The target is an archaeal HAD family phosphatase.

Target sequence: MIKAIIFDMDGVISDTERIYGEISEAYLKEHGIIMSARETSLRYAGLTFPLMFADLFAKHNISYSPEDATREVMKRSLKAFETDVQPMPGALALIDALSRKNFKLGVASGAKLYLIDMILSRLDLKNKFHTLTSSEEVARGKPYPYIFLLTAQRLGVQPEECVVIEDGLHGMIGAKKAGMKVVALDTHGDLEQTHTDLYTDLIVQSLEELNAEAISRL

Starting minibinder sequence: MGYYEVEYFLDEDDPDDDRLYLRVFLRGDDGSDKEITVDFDDYFEENPDDDEDDLIFDAIKELRRR

Predicted complex (target, then binder):
């Protein structure tokens, strides 16, 4: 019986992936690289900002540090989160409905805890969650299961009683290794068929497609 | 223009095995197609202070060298 829902934050609760994309696109333009957020997402799927910047700067003969570029983009993103972050479509309604049905709710995010706290406070969602868990609290982040297991422990539930809502392959694998059910949020339709067969129990393109009954039947 | 692609997977022949693998592809505009596979547990046994970004960097570095 499902008793708990564990949410990823970035791209699931908050539209922070949009903000990262817009800022990285503007930053690349400052260096003479015209590449949309969508194009970088496709070309560099699964790679970190330092790797993306290293590749792009090399291809464009730019000798600027990929690490410094990453640091600047992160700094601008953090500033933008203070004023511009929005909930993902359907997030507020779903979280409210699950809360009213007495599900235990947790967040398991790769973001640092202060950022999780700041973003959820800005969205007026912090008090909906029984626990907020950051990757900085575990020995290894996603795709290792430790963040999900720690979150379940804090919620006082067994892994089999948990549903994880994730938009990233790292988190889907981590949740499966934790023995949990997985709802994949595939906002852009980019999820490969083989990943859906192995790592997900339900796929939606928007949280608007979910309700408490659908989650409880997993 | 070329692409890097990253794939995470469990052992395809034994999904109950909890070993985790990373596969990185470089799909070159010139028709080149290179890949490398890294076992997460082996990597971190040899590099206990590294993180996932270090693993990915090392995989890319090795892939570029080929």
């Amino acid at each position: 019986m499902i008793k708990a829902i564990i949410f990823d934050m970035d791209g699931v609760i908050s539209d922070t992936e949009r903000i990262y994309g817009e800022i990285s696109e503007a930053y690349l333009k400052e260096h003479g690289i015209i590449m949309s957020a969508r194009e970088t997402s496709l070309r560099y799927a699964g790679l970190t900002f330092p790797l993306m910047f290293a590749d792009l700067f090399a291809k464009h003969n730019i000798s600027y540090s990929p690490e410094d570029a990453t640091r600047e983009v992160m700094k601008r993103s953090l500033k933008a989160f203070e004023t511009d972050v929005q909930p993902m479509p359907g997030a507020l309604a779903l979280i409210d409905a699950l809360s009213r049905k007495n599900f235990k709710l947790g967040v398991a995010s790769g973001a640092k805890l202060y950022l999780i706290d700041m973003i959820l406070s800005r969205l007026d969602l912090k008090n909906k969650f029984h626990t907020l868990t950051s990757s900085e609290e575990v020995a290894r982040g996603k795709p290792y299961p430790y963040i999900f297991l720690l979150t379940a422990q804090r919620l006082g539930v067994q892994p089999e009683e948990c549903v994880v809502i994730e938009d990233g392959l790292h988190g889907m694998i981590g949740a499966k290794k934790a023995g949990m059910k997985v709802v994949a949020l595939d906002t852009h339709g980019d999820l490969e068929q083989t990943h859906t067969d192995l790592y997900t129990d339900l796929i939606v393109q928007s949280l608007e497609e979910l309700n408490a009954e659908a989650i409880s039947r997993l | 223009m070329g692409y890097y692609e990253v794939e995470y997977f469990l052992d395809e022949d034994d999904p109950d095995d909890d070993r985790l693998y990373l596969r990185v592809f470089l799909r070159g505009d010139d028709g080149s197609d290179k890949e490398i596979t890294v076992d997460f547990d082996d990597y971190f046994e040899e590099n206990p202070d590294d993180d996932e970004d270090d693993l990915i960097f090392d995989a890319i570095k090795e892939l570029r060298r080929r």

All structures and binding effects described here are computed, and only experiments could confirm them.

The first variant combines p.Tyr8His in the binder's first strand with p.Phe44His in its first helix. Predicted binding is reduced. Neither this variant nor the starting design can be placed reliably on the target, so contacts offer no explanation. The starting design remains the parent, the best design so far and the basis for further substitutions.

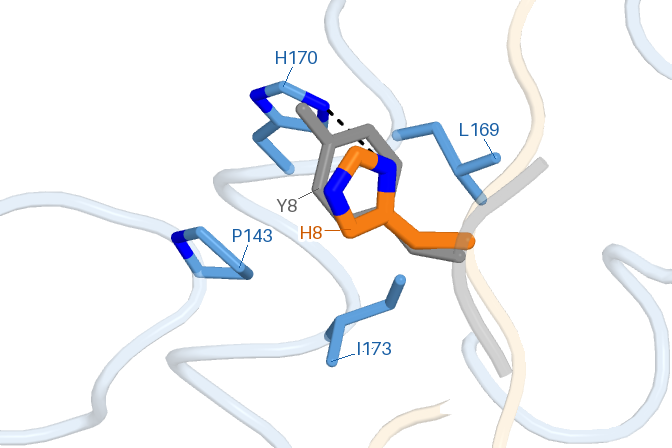
The binder's p.Tyr8His is shown with the old side chain in gray, the new one in orange, and target Pro143, Leu169, His170 and Ile173 in blue. In every panel, a dashed line is a polar contact in that particular model; the text goes by what most predictions agree on, which may be fewer bonds.

Pairing p.Tyr4Phe in the first strand with p.Phe40Met in the first helix makes the modelled interaction much stronger. The binder now has a well-defined placement, with Phe4 against target Leu47 and Asp55, and Met40 against target Pro143. Dropping a hydroxyl may suit the nonpolar leucine, and a flexible methionine may fit around the proline ring, but neither substitution can be credited alone. This variant becomes the parent.

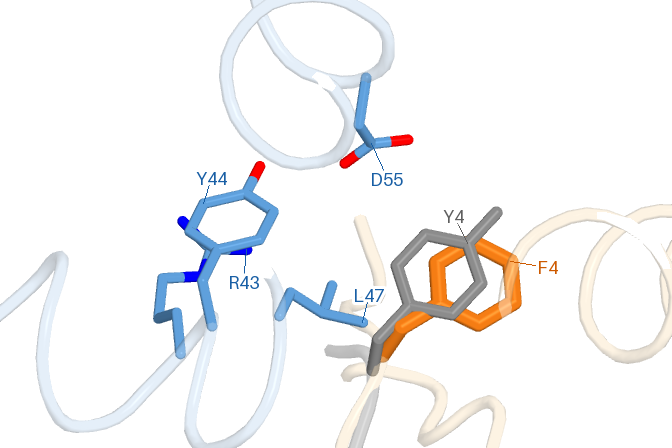
Binder substitution p.Tyr4Phe appears with target Arg43, Tyr44, Leu47 and Asp55.

With p.Phe57Tyr, in the second helix, predicted binding is essentially unchanged. Phenylalanine only grazes target Leu51, while tyrosine rests against it more fully. The closer contact brings no clear benefit, and the parent keeps Phe57.

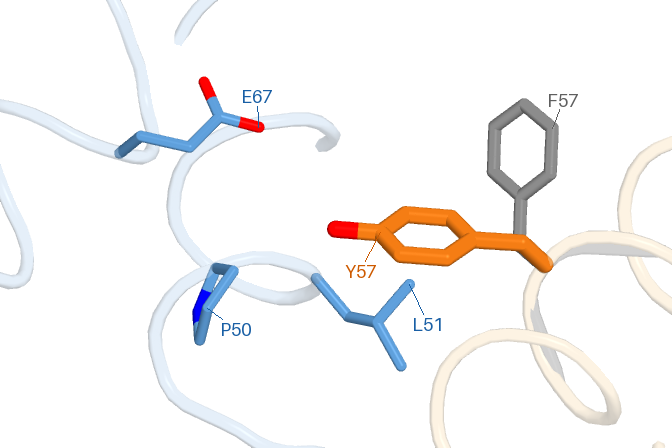
Target Pro50, Leu51 and Glu67 are drawn around the binder's p.Phe57Tyr.

In the first strand, p.Val6Met leaves the modelled interaction about as strong as before. Both side chains lie against target Gly46 and Leu47, so the longer one finds no new partner. Valine stays.

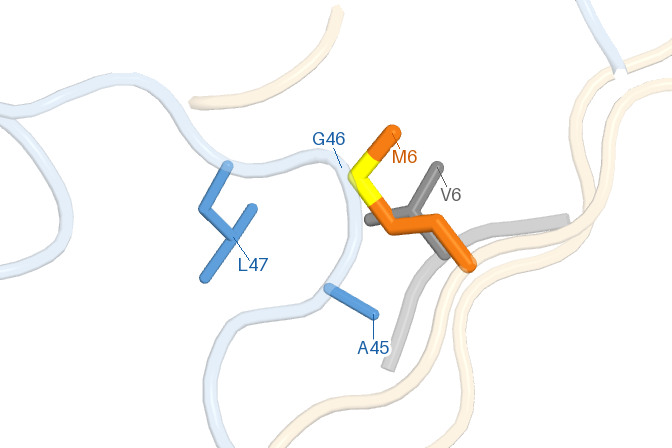
The binder's p.Val6Met is shown beside target Ala45, Gly46 and Leu47.

The first-helix substitution p.Phe44Ala is predicted to diminish binding sharply. The parent's phenyl ring lies against target Arg140 and Tyr144, whereas alanine hardly reaches the arginine. Backbone hydrogen bonds from binder Pro48 and Asp50 to that arginine also disappear, suggesting that the ring helps position it for the binder's loop. Phe44 is retained.

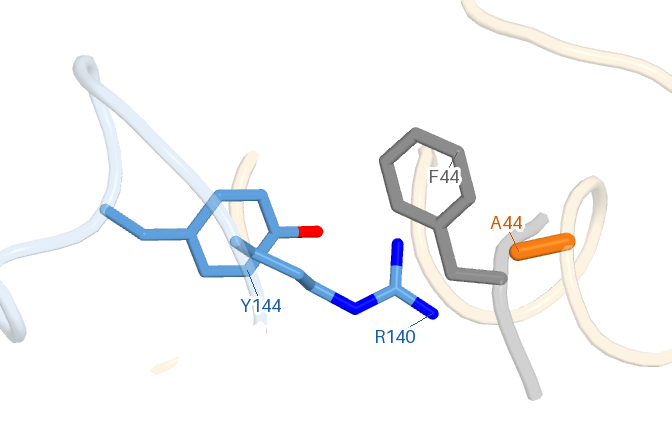
Binder substitution p.Phe44Ala is shown with target Arg140 and Tyr144.

Another variant joins p.Glu12Pro, in a loop, with p.Glu35Ser, in the third strand. Predicted binding stays about the same. Binder Glu12 merely brushes target Tyr199, and proline has no lasting contact, nor does either residue at binder position 35. Little changes at the interface, and neither substitution is kept.

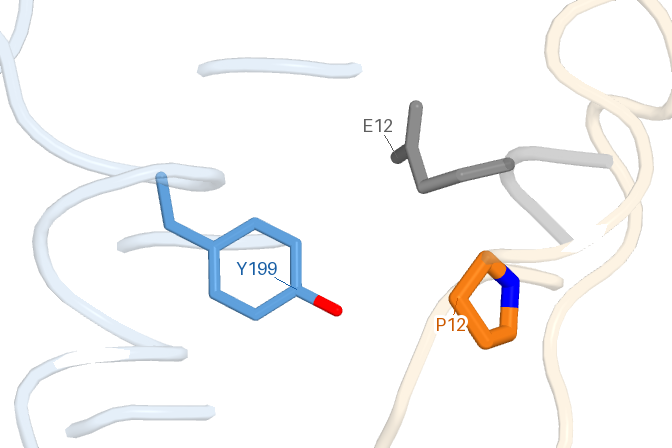
The binder's p.Glu12Pro is drawn with target Tyr199.

In the first helix, p.Asp41Ala is computed to be strongly unfavorable. Aspartate makes a hydrogen bond to target Tyr144, which alanine's methyl group cannot replace, leaving only a glancing contact. Binder Leu10 also loses its contact with target Ile173, so the hydrogen bond may help seat a wider stretch of the binder. The parent keeps Asp41.

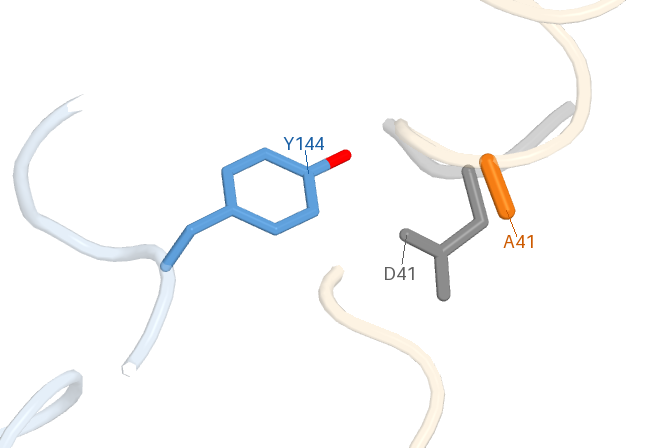
Target Tyr144 appears beside the binder's p.Asp41Ala.

The loop substitution p.Asp50Glu has no appreciable effect on predicted binding. Both residues make a backbone hydrogen bond to target Arg140, which plausibly depends little on the length of the acidic side chain. The parent stands.

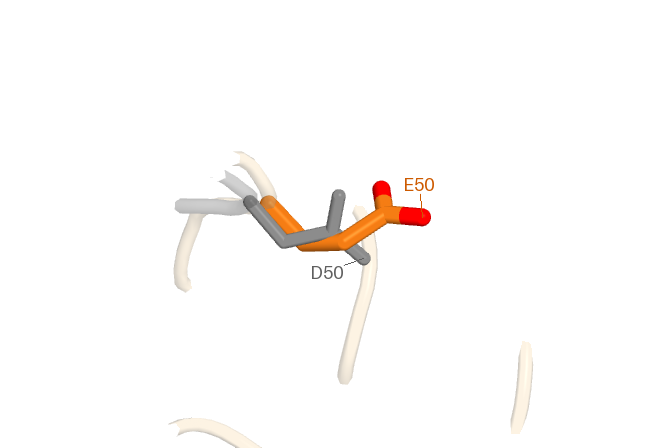
The binder's p.Asp50Glu is shown with no target residue near enough to draw.

When p.Phe44Glu in the first helix accompanies p.Asp53Asn in the second, the modelled interaction gets much weaker. Glutamate forms a salt bridge with target Arg140 and a hydrogen bond to target Tyr146, but gives up the ring's contact with target Tyr144. Asparagine preserves the hydrogen bond to target Thr48 and also touches target Leu51.

Elsewhere, binder Met40 and Asn47 gain backbone hydrogen bonds to target Tyr144 and Arg140, respectively, while binder Asp41 and Pro48 lose their bonds to those residues and binder Val6 leaves target Gly46. The new polar contacts may be a poor trade for the aromatic ring, although the asparagine could share responsibility. Both substitutions are dropped.

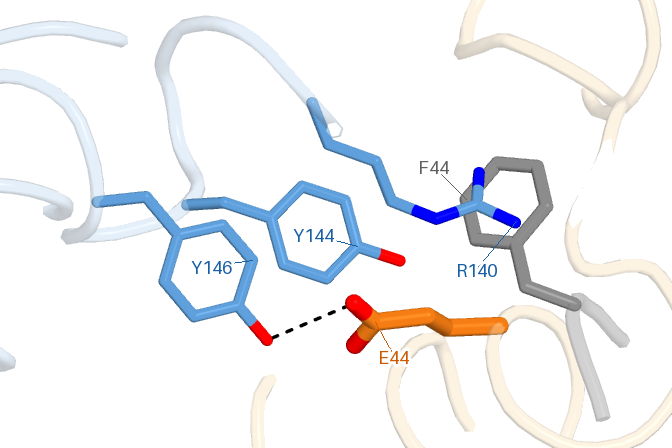
Binder substitution p.Phe44Glu appears among target Arg140, Tyr144 and Tyr146.

At the same first-helix position, p.Phe44Leu greatly reduces predicted binding. Leucine still touches target Arg140 and Tyr144, but binder Val6, Leu10 and Met40 lose their respective contacts with target Gly46, Ile173 and Pro143. Hydrophobicity alone seems insufficient here, and the phenyl ring's size and flat shape may set how the whole binder sits. Phe44 stays.

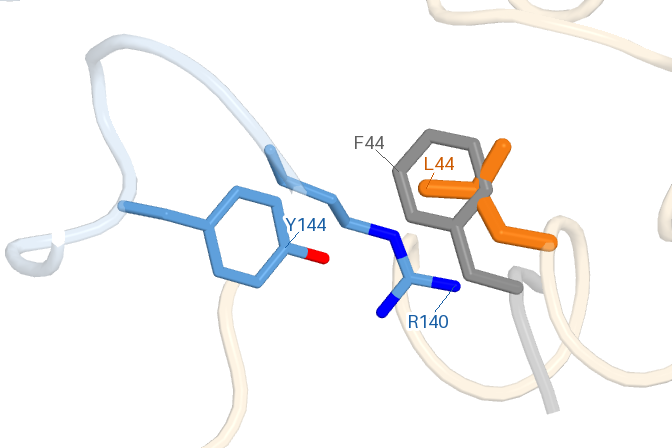
Target Arg140 and Tyr144 are shown with the binder's p.Phe44Leu.

The loop substitution p.Leu20Ile is predicted to boost binding. Both isomers nestle against target Pro143, Tyr144 and Lys177, so a change of partners does not explain the gain. Branching closer to the backbone may give a better fit or a steadier loop. Ile20 joins the parent.

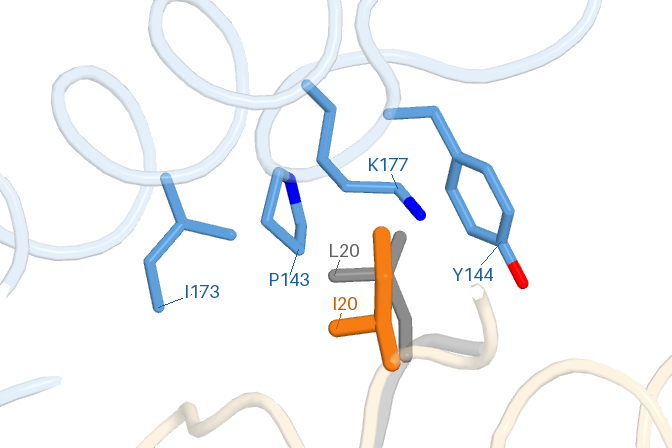
The binder's p.Leu20Ile is drawn with target Pro143, Tyr144, Ile173 and Lys177.

With p.Tyr8Pro, in the first strand, predicted binding is greatly improved. Tyrosine contacts target Pro143 and His170, and proline keeps both while adding target Leu169 and Ile173. Binder Glu7 now meets target Leu169 too, and binder Glu52 gains a hydrogen bond to target His170. The compact, nonpolar ring probably lets the binder settle closer to this target helix, and its rigidity may also help. This variant is the new parent.

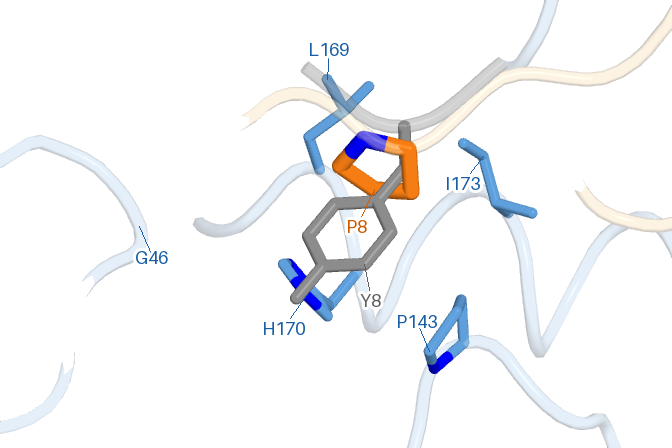
Binder substitution p.Tyr8Pro is shown with target Gly46, Pro143, Leu169, His170 and Ile173.

Combining p.Leu10Glu in a loop with p.Arg64Tyr in the second helix is computed to be unfavorable. Leucine touches target Ile173, Lys176, Lys177 and Tyr199. Glutamate keeps the backbone hydrogen bond to target Tyr199 but rests only against Lys177, forming a salt bridge with it. The new tyrosine replaces a salt bridge to target Asp55 with a hydrogen bond, and binder Asp29 loses its salt bridge to target Arg43. Lost nonpolar contact and lost charge pairing could both contribute, and neither substitution is adopted.

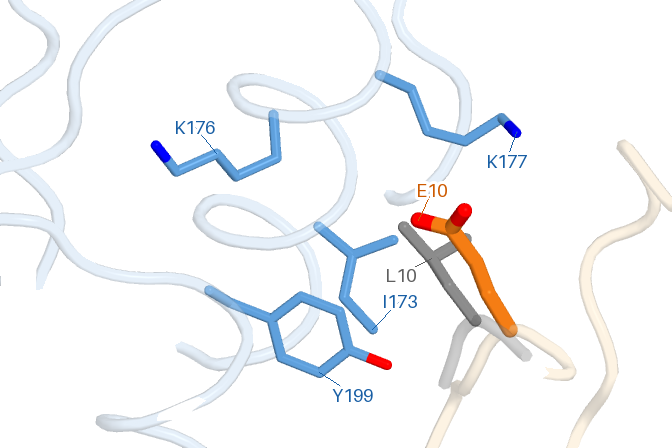
Target Ile173, Lys176, Lys177 and Tyr199 are drawn around the binder's p.Leu10Glu.

The first-strand substitution p.Tyr3Ser is computed to be roughly neutral. Serine touches target Arg43 as tyrosine does, so the ring appears dispensable. Binder Asp41 gains a backbone hydrogen bond to target Tyr144, while binder Asp29 loses its salt bridge to target Arg43. The parent keeps Tyr3.

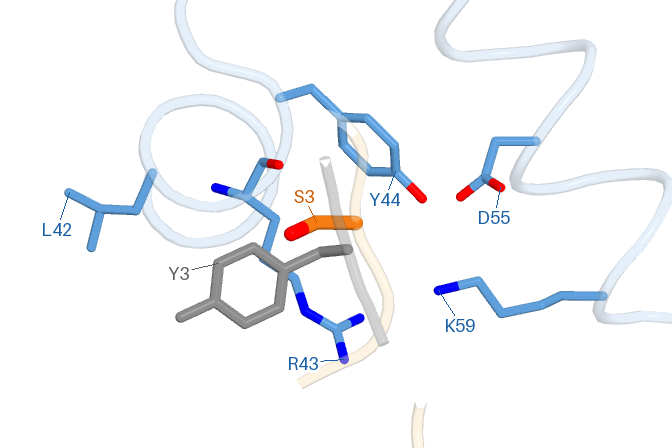
The binder's p.Tyr3Ser appears with target Leu42, Arg43, Tyr44, Asp55 and Lys59.

Together, p.Gly2Ser in the first strand and p.Arg27Val in the second leave predicted binding about where it was. Serine preserves glycine's backbone hydrogen bond to target Lys59, and neither residue at binder position 27 steadily engages the target. The salt bridge from binder Asp29 to target Arg43 is lost without evident cost. The parent is retained.

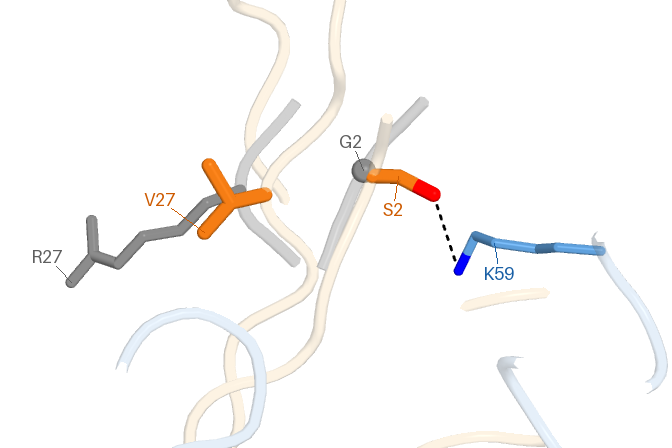
Binder substitutions p.Gly2Ser and p.Arg27Val are shown with target Lys59.

Pairing p.Met1Glu at the binder's N terminus with p.Gly2Ser makes little difference to the modelled interaction. Glutamate loses methionine's contact with target Lys59, while serine keeps the backbone hydrogen bond to it. Binder Tyr3 picks up contacts with target Met35, Tyr44 and Lys59, perhaps compensating. Neither substitution is carried forward.

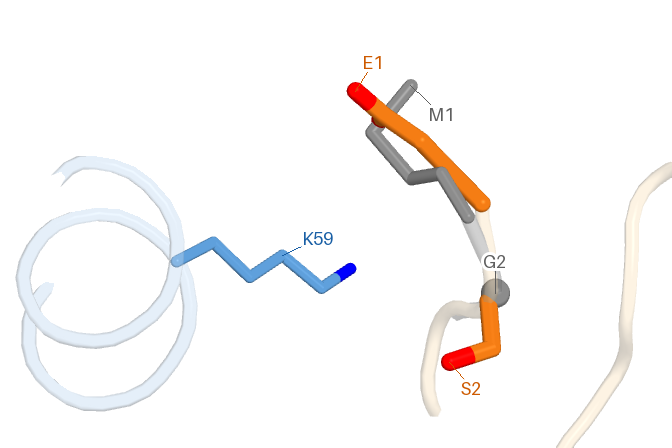
Target Lys59 is drawn with the binder's p.Met1Glu and p.Gly2Ser.

The best design overall carries p.Tyr4Phe, p.Tyr8Pro, p.Leu20Ile and p.Phe40Met. Its predicted binding is far stronger than that of the starting design, and its interface is modelled with confidence.

Final sequence: MGYFEVEPFLDEDDPDDDRIYLRVFLRGDDGSDKEITVDMDDYFEENPDDDEDDLIFDAIKELRRR

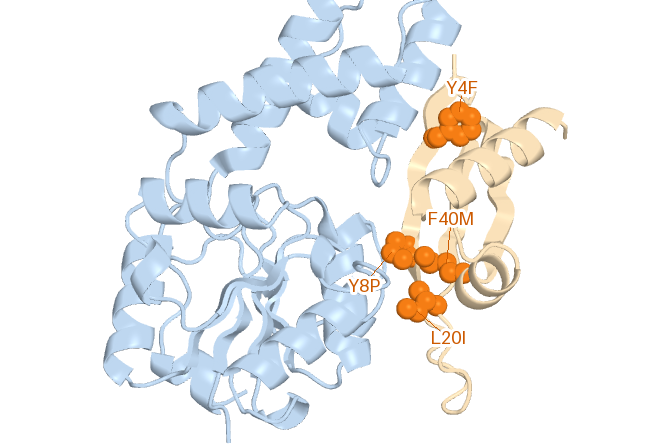
The whole final complex shows the target in pale blue and the binder in pale orange, with side chains that differ from the start as orange spheres.

For this target, the predictions favor a binder whose first strand pairs with the target backbone, through hydrogen bonds from binder Phe4 and Val6 to target Arg43 and Ala45. They also favor well-fitted nonpolar side chains around target Pro143 and the helical stretch from Leu169 to Lys177: a compact proline at binder position 8, isoleucine over leucine at 20, and probably leucine at 10. Binder Phe4 and Met40 are favored as a pair, with their separate contributions unknown.

At target Arg140 and Tyr144, the models prefer phenylalanine at binder position 44 and a hydrogen-bonding aspartate at 41. They argue most strongly against trading that ring for a small or aliphatic side chain, or removing that carboxylate. Glutamate at binder position 10 or 44 also looks risky despite its new salt bridges, though that evidence comes from paired substitutions. The changes tried at binder positions 1, 2, 3, 6, 12, 27, 35, 50 and 57 are tolerated but bring no clear predicted gain.